The binder covers a mixed surface of helix, strand and chain end on a dinitrogenase iron-molybdenum cofactor biosynthesis domain-containing protein from Clostridium. Aromatic and aliphatic side chains from the target's C-terminal helix and a nearby strand form a hydrophobic patch, with acidic and basic residues around it. The binder is a helical miniprotein of 78 residues. All structures and binding outcomes described here are computed, not measured.

Target sequence: MSYKIAVASSDGKDINQHFGRAEQFFVYEVEDDNNFKFVELRRATDFHSEHEDHVTKLKNTIKGLNGCKIVLVTQIGDGASRILRSNGIESFDVEDSIENALPKLIKYYSTVNL

Starting binder sequence: SILDAIPNMSYDELEKLMFEVFARFEKLAELPAITEEGEEEEEELLLIMRRIHRRIRGNPRLRKLQKRIFKAMMKIKR

Backbone model:
């Protein structure tokens, strides 16, 4: 079965945004053979309104990541990571290019989570 | 084998093993490019981590250590 990875990136090249301040997520779909492809860009402005408190903002971000099993960011707080995990979304914090990071993450995830 | 021992390890023993796995990933990341032998070691370490993952899901401190191990593995050059 396929799954999706969301990457917090300003340029579609590097993993370069903190979870709490991410402006957009590049979404990749991983196939059963572990090949992957870019499928869509999700913008934070589509998830949020101007006057959301912190809890509502996190809830709406999680809803905006609907269908993703993994989110890649440069940093994420323990509280947000725990809430994502309780919603079926695993978070990983890493500073690297997307091209370098995705194959390694996919290998790790497919091996470790069996 | 180490894989057969993991179900019976204490959390203290699992933590020590995880630090050894961490060090082995860090050593692989020091190579300018991973070798065929290094790829075999990487696969062995990932299988160890699969067994550990099952044991530590209820332990937040060890789950954080697992994330550090992931970051070390991510530095391996191909």
């Amino acid at each position: 079965m396929s799954y999706k990875i969301a990457v917090a990136s300003s340029d579609g090249k590097d993993i370069n945004q903190h979870f709490g301040r991410a402006e957009q997520f590049f979404v990749y779909e991983v196939e059963d053979d572990n090949n992957f492809k870019f499928v869509e860009l999700r913008r934070a402005t589509d998830f949020h309104s101007e006057h959301e408190d912190h809890v509502t903002k996190l809830k709406n971000t999680i809803k905006g990541l609907n269908g993703c099993k993994i989110v890649l960011v440069t940093q994420i707080g323990d509280g947000a990571s725990r809430i994502l995990r309780s919603n079926g979304i695993e978070s990983f914090d890493v500073e690297d290019s997307i091209e370098n990071a995705l194959p390694k993450l996919i290998k790790y995830y497919s091996t470790v989570n069996l | 084998s180490i894989l057969d021992a993991i179900p019976n390890m204490s959390y203290d023993e699992l933590e020590k093993l995880m630090f050894e796995v961490f060090a082995r990933f860090e050593k692989l990341a020091e190579l300018p490019a991973i070798t065929e032998e290094g790829e075999e070691e990487e696969e062995e370490l990932l299988l160890i981590m699969r067994r550990i993952h099952r044991r530590i899901r209820g332990n937040p401190r060890l789950r954080k250590l697992q994330k550090r191990i992931f970051k070390a593995m991510m530095k391996i050059k191909r």

In the starting model, binder helix 3 meets the target's last few residues through Glu42, Leu46, Arg50, His53 and Arg54. Binder helix 4 places Phe70, Met73 and Met74 on the hydrophobic patch and makes polar contacts nearby. Substitutions are always in the binder, and each variant is compared with the incumbent, the best design up to that point.

The first variant, R50V with F70W, is a far poorer predicted binder than the start. Binder Arg50 originally rests against target Val112 and Leu114, and binder Phe70 against target Phe92, Leu105 and Tyr108. The variant cannot be placed reliably on the target, so its contacts are unknown. Valine may lack the necessary reach, or tryptophan may be too bulky, but the effects cannot be separated.

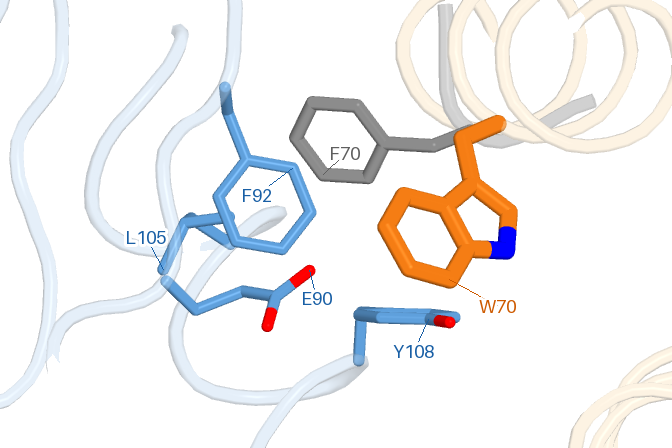
F70W beside target Glu90, Phe92, Leu105 and Tyr108, with the old side chain in gray, the new one in orange and target residues in blue. Each close-up shows one of several predicted models, with close polar atoms joined by dashes; the description keeps to bonds found in a majority of the models.

R57E alone gives a predicted binder about as good as the start. Binder Arg57, in a loop, has no persistent target contact, whereas glutamate forms a salt bridge with target Arg85. An ion pair on a loop may repay little more than the cost of ordering and desolvating its partners. The start remains the incumbent.

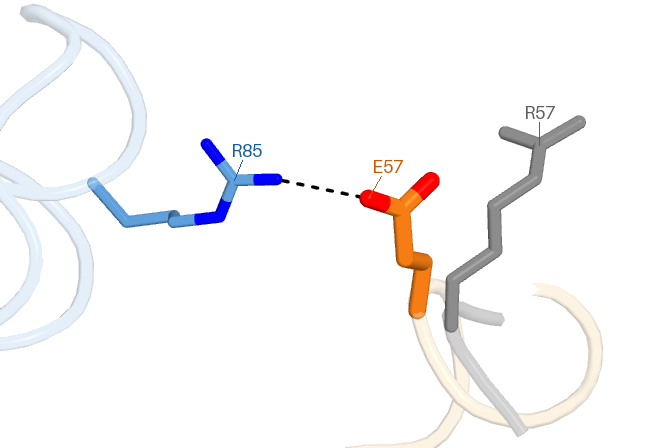
R57E shown with target Arg85.

Pairing R50M with F70W yields a much poorer predicted binder. No dependable binding mode emerges to show what becomes of the packing at either position. Methionine preserves more of arginine's length than valine does, yet fares similarly. The shared tryptophan could be responsible, as could the missing guanidinium group at binder position 50.

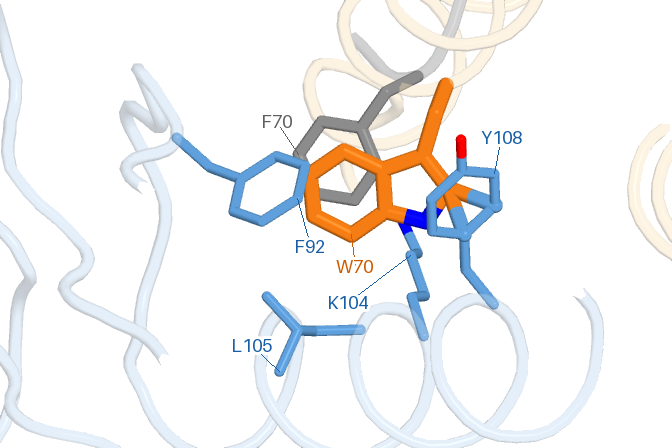
F70W among target Phe92, Lys104, Leu105 and Tyr108.

With A33E and Q66E, the design is a poorer predicted binder. Binder loop position 33 has no stable target contact before or after. In helix 4, binder Gln66 hydrogen-bonds to target Tyr108, while glutamate makes a backbone hydrogen bond with that residue and a salt bridge to target Arg85. Binder Met74 gains packing against target Asp96 but loses its backbone hydrogen bond with target Lys104. Binder Glu42 and Leu46 also lose contact with target Lys107 and Thr111, respectively, so the losses may outweigh the new ion pair.

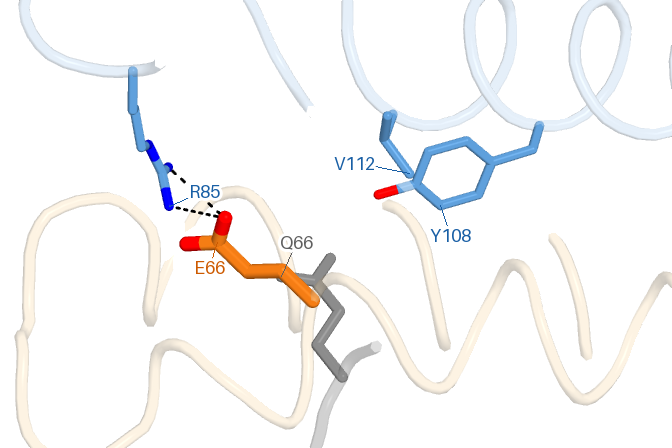
Q66E with target Arg85, Tyr108 and Val112.

The single substitution K71I makes a poorer predicted binder. Binder Lys71, in helix 4, forms a salt bridge with target Asp93, which isoleucine only grazes. A short hydrocarbon offers a carboxylate neither countercharge nor hydrogen bonds, which probably explains the decline.

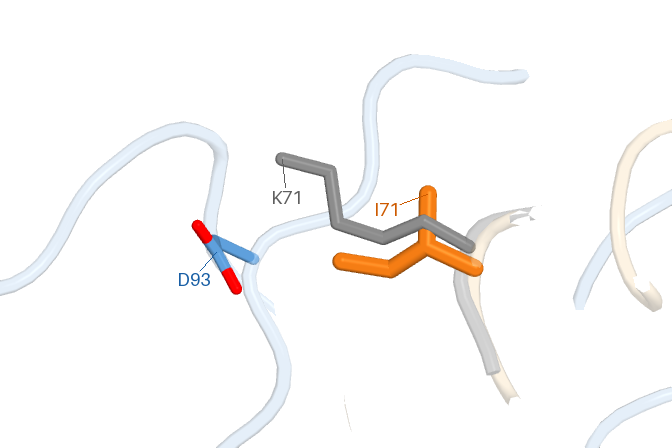
K71I next to target Asp93.

The variant carrying L47R and M74F is also a poorer predicted binder. Binder Leu47, in helix 3, brushes target Thr111, and arginine finds no lasting partner. Phenylalanine at binder position 74 keeps methionine's contacts with target Val94, Ala101 and Lys104 and adds target Leu105, but binder Leu46 loses its packing against target Tyr108. The rigid ring may shift the way the helices sit, although neither substitution is tested alone.

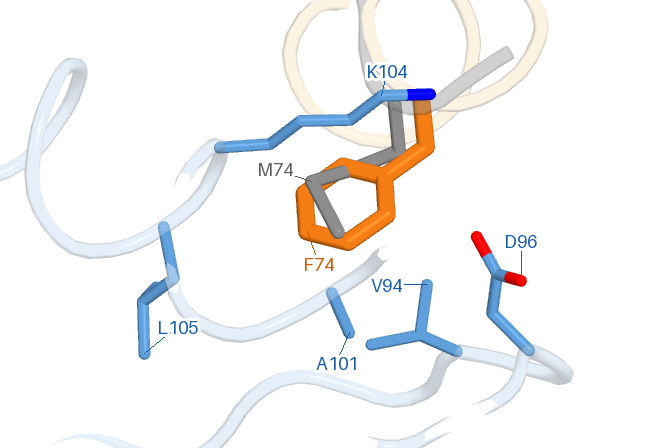
M74F amid target Val94, Asp96, Ala101, Lys104 and Leu105.

R50L together with R78Q produces a far poorer predicted binder, with no credible placement on the target. The binder's terminal Arg78 lies near target Lys107, so removing its charge would be expected to ease repulsion. Suspicion therefore falls on the loss of binder Arg50 from beside target Val112 and Leu114, though the pair does not establish this.

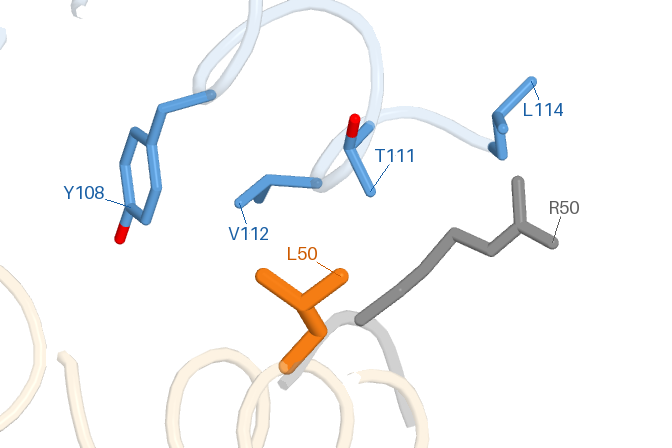
R50L with target Tyr108, Thr111, Val112 and Leu114.

Combining A5K and E43Q gives a better predicted binder, which becomes the incumbent. Binder position 5, in helix 1, has no consistent target contact with either side chain. In helix 3, binder Glu43 skims target Lys107, and glutamine skims both that residue and target Thr111. These marginal contacts do not explain the gain. Both substitutions are carried forward.

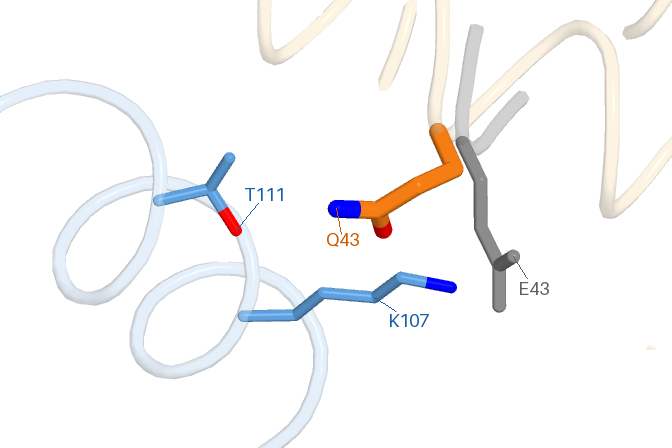
E43Q near target Lys107 and Thr111.

Against this incumbent, L46A with Q66R is a far poorer predicted binder, and its position on the target is uncertain. Binder Leu46 normally lies against target Lys107, Tyr108 and Thr111, a surface that alanine is probably too small to cover. Arginine at binder position 66 replaces a hydrogen-bond partner of target Tyr108 and could bring positive charge near target Arg85. Either change might be damaging.

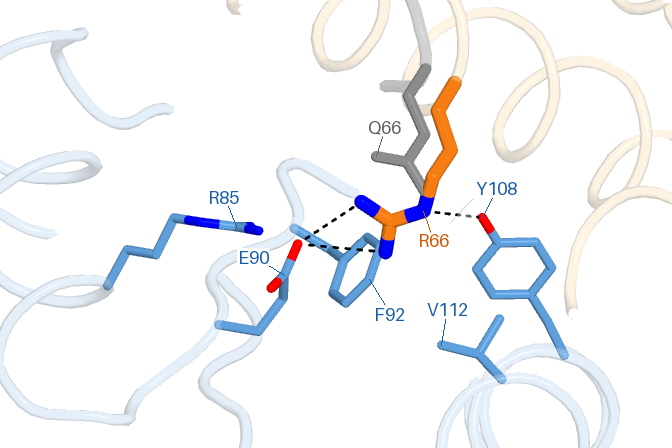
Q66R with target Arg85, Glu90, Phe92, Tyr108 and Val112.

L46E plus R63E likewise makes a much poorer predicted binder, without a trustworthy model of the complex. Glutamate at binder position 46 puts a charge where leucine provides nonpolar packing. Binder Arg63, in helix 4, lies against the like-charged target Arg85 but also forms a salt bridge with target Glu90 in the incumbent, so reversing its charge may exchange one repulsion for another. The share of each substitution is unknown.

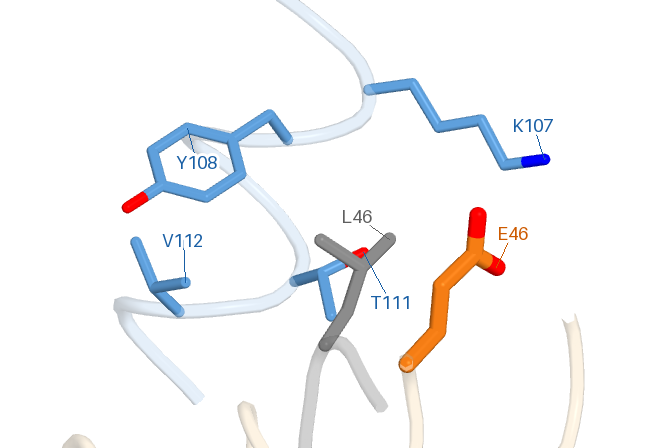
L46E facing target Lys107, Tyr108, Thr111 and Val112.

R57E, now added to A5K and E43Q, yields a far better predicted binder and is retained. In this background binder Arg57 makes a backbone hydrogen bond with target Arg85, whereas glutamate touches that residue only lightly. Elsewhere, binder Lys67 gains a salt bridge to target Asp93, and binder Met73 gains packing against target Lys107. Reversing a positive charge near the target arginine may let helix 4 settle more favorably. The same substitution makes little difference in the starting design, so its value appears to depend on the surrounding sequence.

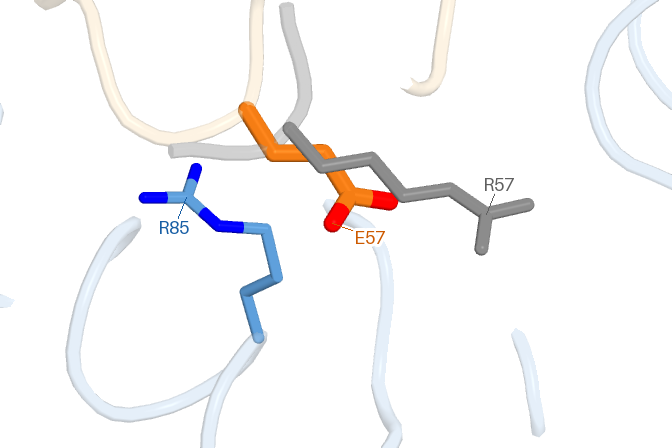
R57E alongside target Arg85.

On its own, R50I is a far poorer predicted binder that finds no reliable binding mode. In the incumbent, binder Arg50 lies along target Thr111 and Val112 and hydrogen-bonds to the backbone of that threonine. Isoleucine is shorter and has no side-chain donor. This variant isolates the position and suggests that hydrophobicity cannot replace arginine's reach and polar tip, consistent with the valine, methionine and leucine variants.

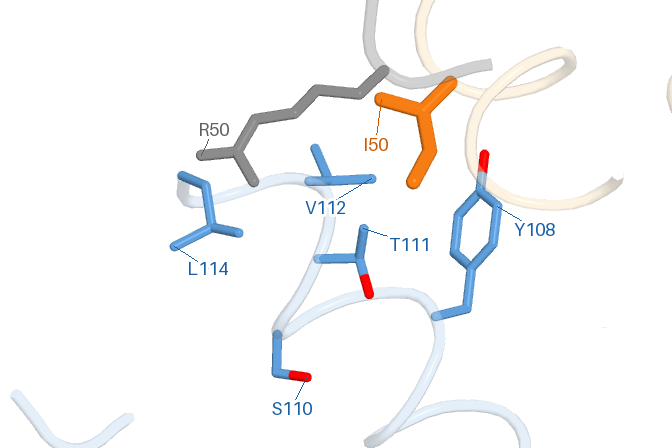
R50I with target Tyr108, Ser110, Thr111, Val112 and Leu114.

Introducing R63Q and M73F makes a better predicted binder, and both pass into the incumbent. Glutamine at binder position 63 still leans on target Arg85 but replaces a like-charge encounter with a hydrogen bond. Binder Met73 contacts target Lys107 and Tyr108, while phenylalanine contacts target Lys104 and Tyr108. Binder Lys64 gains packing against target Asp78, and binder Lys67 exchanges its salt bridge to target Asp93 for hydrogen bonds to target Ser81 and the backbone of target Ser91. Reduced repulsion and aromatic packing are both plausible contributors, but neither is isolated.

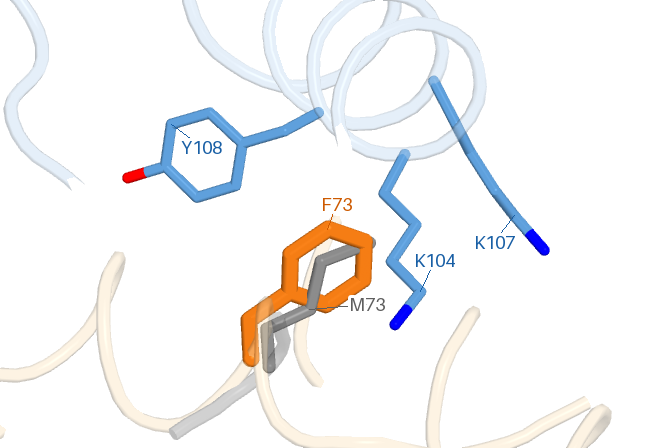
M73F beside target Lys104, Lys107 and Tyr108.

H53R leaves predicted binding essentially unchanged. Binder His53, in helix 3, sits against target Val112 and Asn113. Arginine preserves this packing and adds hydrogen bonds to the backbone of both, while binder Gln66 loses its hydrogen bond to target Tyr108. The gains and the loss may cancel, and histidine stays.

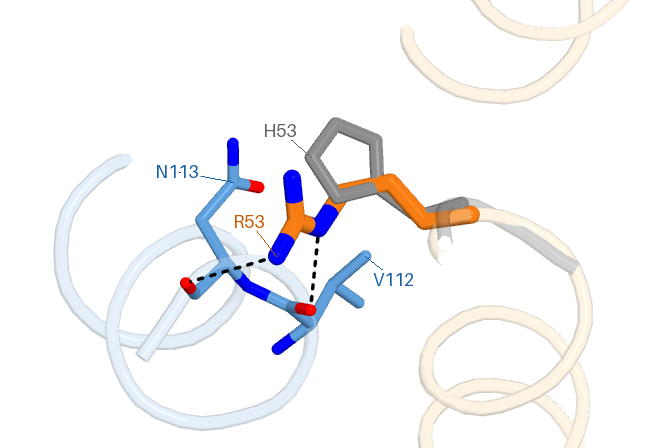
H53R with target Val112 and Asn113.

The F70M variant is a poorer predicted binder. Methionine reaches the same target residues as phenylalanine, namely Phe92, Leu105 and Tyr108, and binder Phe73 gains contact with target Lys107. However, binder Gln63 and Gln66 lose their hydrogen bonds to target Arg85 and Tyr108, and binder Lys64 loses its packing against target Asp78. The flat, rigid ring may seat helix 4 in a way that a flexible chain cannot.

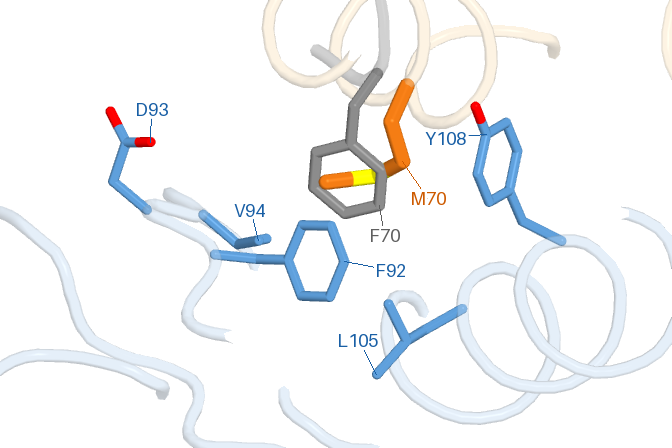
F70M among target Phe92, Asp93, Val94, Leu105 and Tyr108.

Q63R with Q66E is a predicted binder on a par with the incumbent and is not adopted. Arginine at binder position 63 keeps the packing against target Arg85 but trades the hydrogen bond for like-charge proximity. Binder position 66 gives up its hydrogen bond to target Tyr108 for glancing contact with that residue and target Val112. Binder Lys64 loses packing against target Asp78, and binder Lys67 loses a hydrogen bond to target Ser91. The contacts do not explain why these losses cost so little.

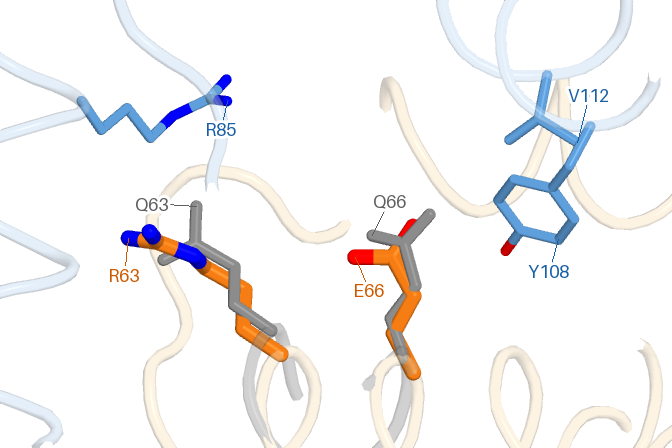
Q63R and Q66E with target Arg85, Tyr108 and Val112.

The best design overall carries A5K, E43Q, R57E, R63Q and M73F. It is a far better predicted binder than the start, and its interface is modelled with confidence.

Final binder sequence: SILDKIPNMSYDELEKLMFEVFARFEKLAELPAITEEGEEEEQELLLIMRRIHRRIEGNPRLQKLQKRIFKAFMKIKR

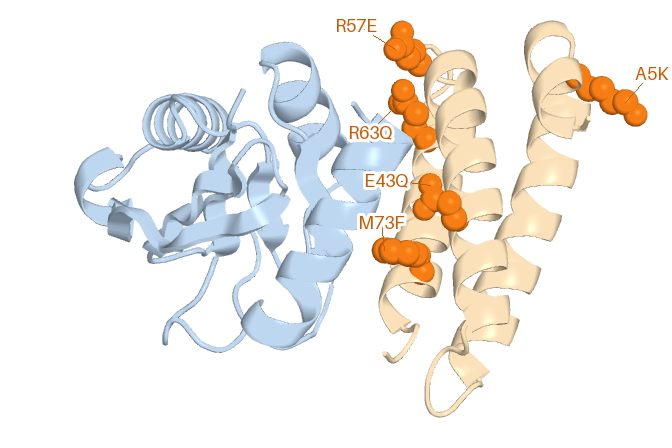
The whole final complex, with the target in pale blue, the binder in pale orange and side chains that differ from the start as orange spheres.

Against this target, the predictions favor a hydrophobic center bordered by matched polar groups. On binder helix 4, they prefer phenylalanine to methionine at position 70, against target Phe92, Leu105 and Tyr108, and lysine to isoleucine at position 71, opposite target Asp93. Binder Phe73 and Met74 extend the packing, while binder Gln63 and Gln66 hydrogen-bond to target Arg85 and Tyr108. On binder helix 3, the favored arrangement has Leu46 against the target's C-terminal helix and Arg50 supplying both packing and a hydrogen bond to its backbone. Near target Arg85, glutamate is favored at binder position 57, though only once Lys5 and Gln43 are present in the binder. Those two residues are supported only as a pair, as are binder Gln63 and Phe73.

The predictions argue most directly against hydrophobic replacements for binder Arg50 or Lys71 and against removing the ring of binder Phe70. Tryptophan at binder position 70, phenylalanine at 74, arginine at 66, and alanine or glutamate at 46 also warrant caution, although each appears only alongside another substitution. An added salt bridge or hydrogen bond does not ensure better predicted binding, particularly when existing contacts are lost in exchange.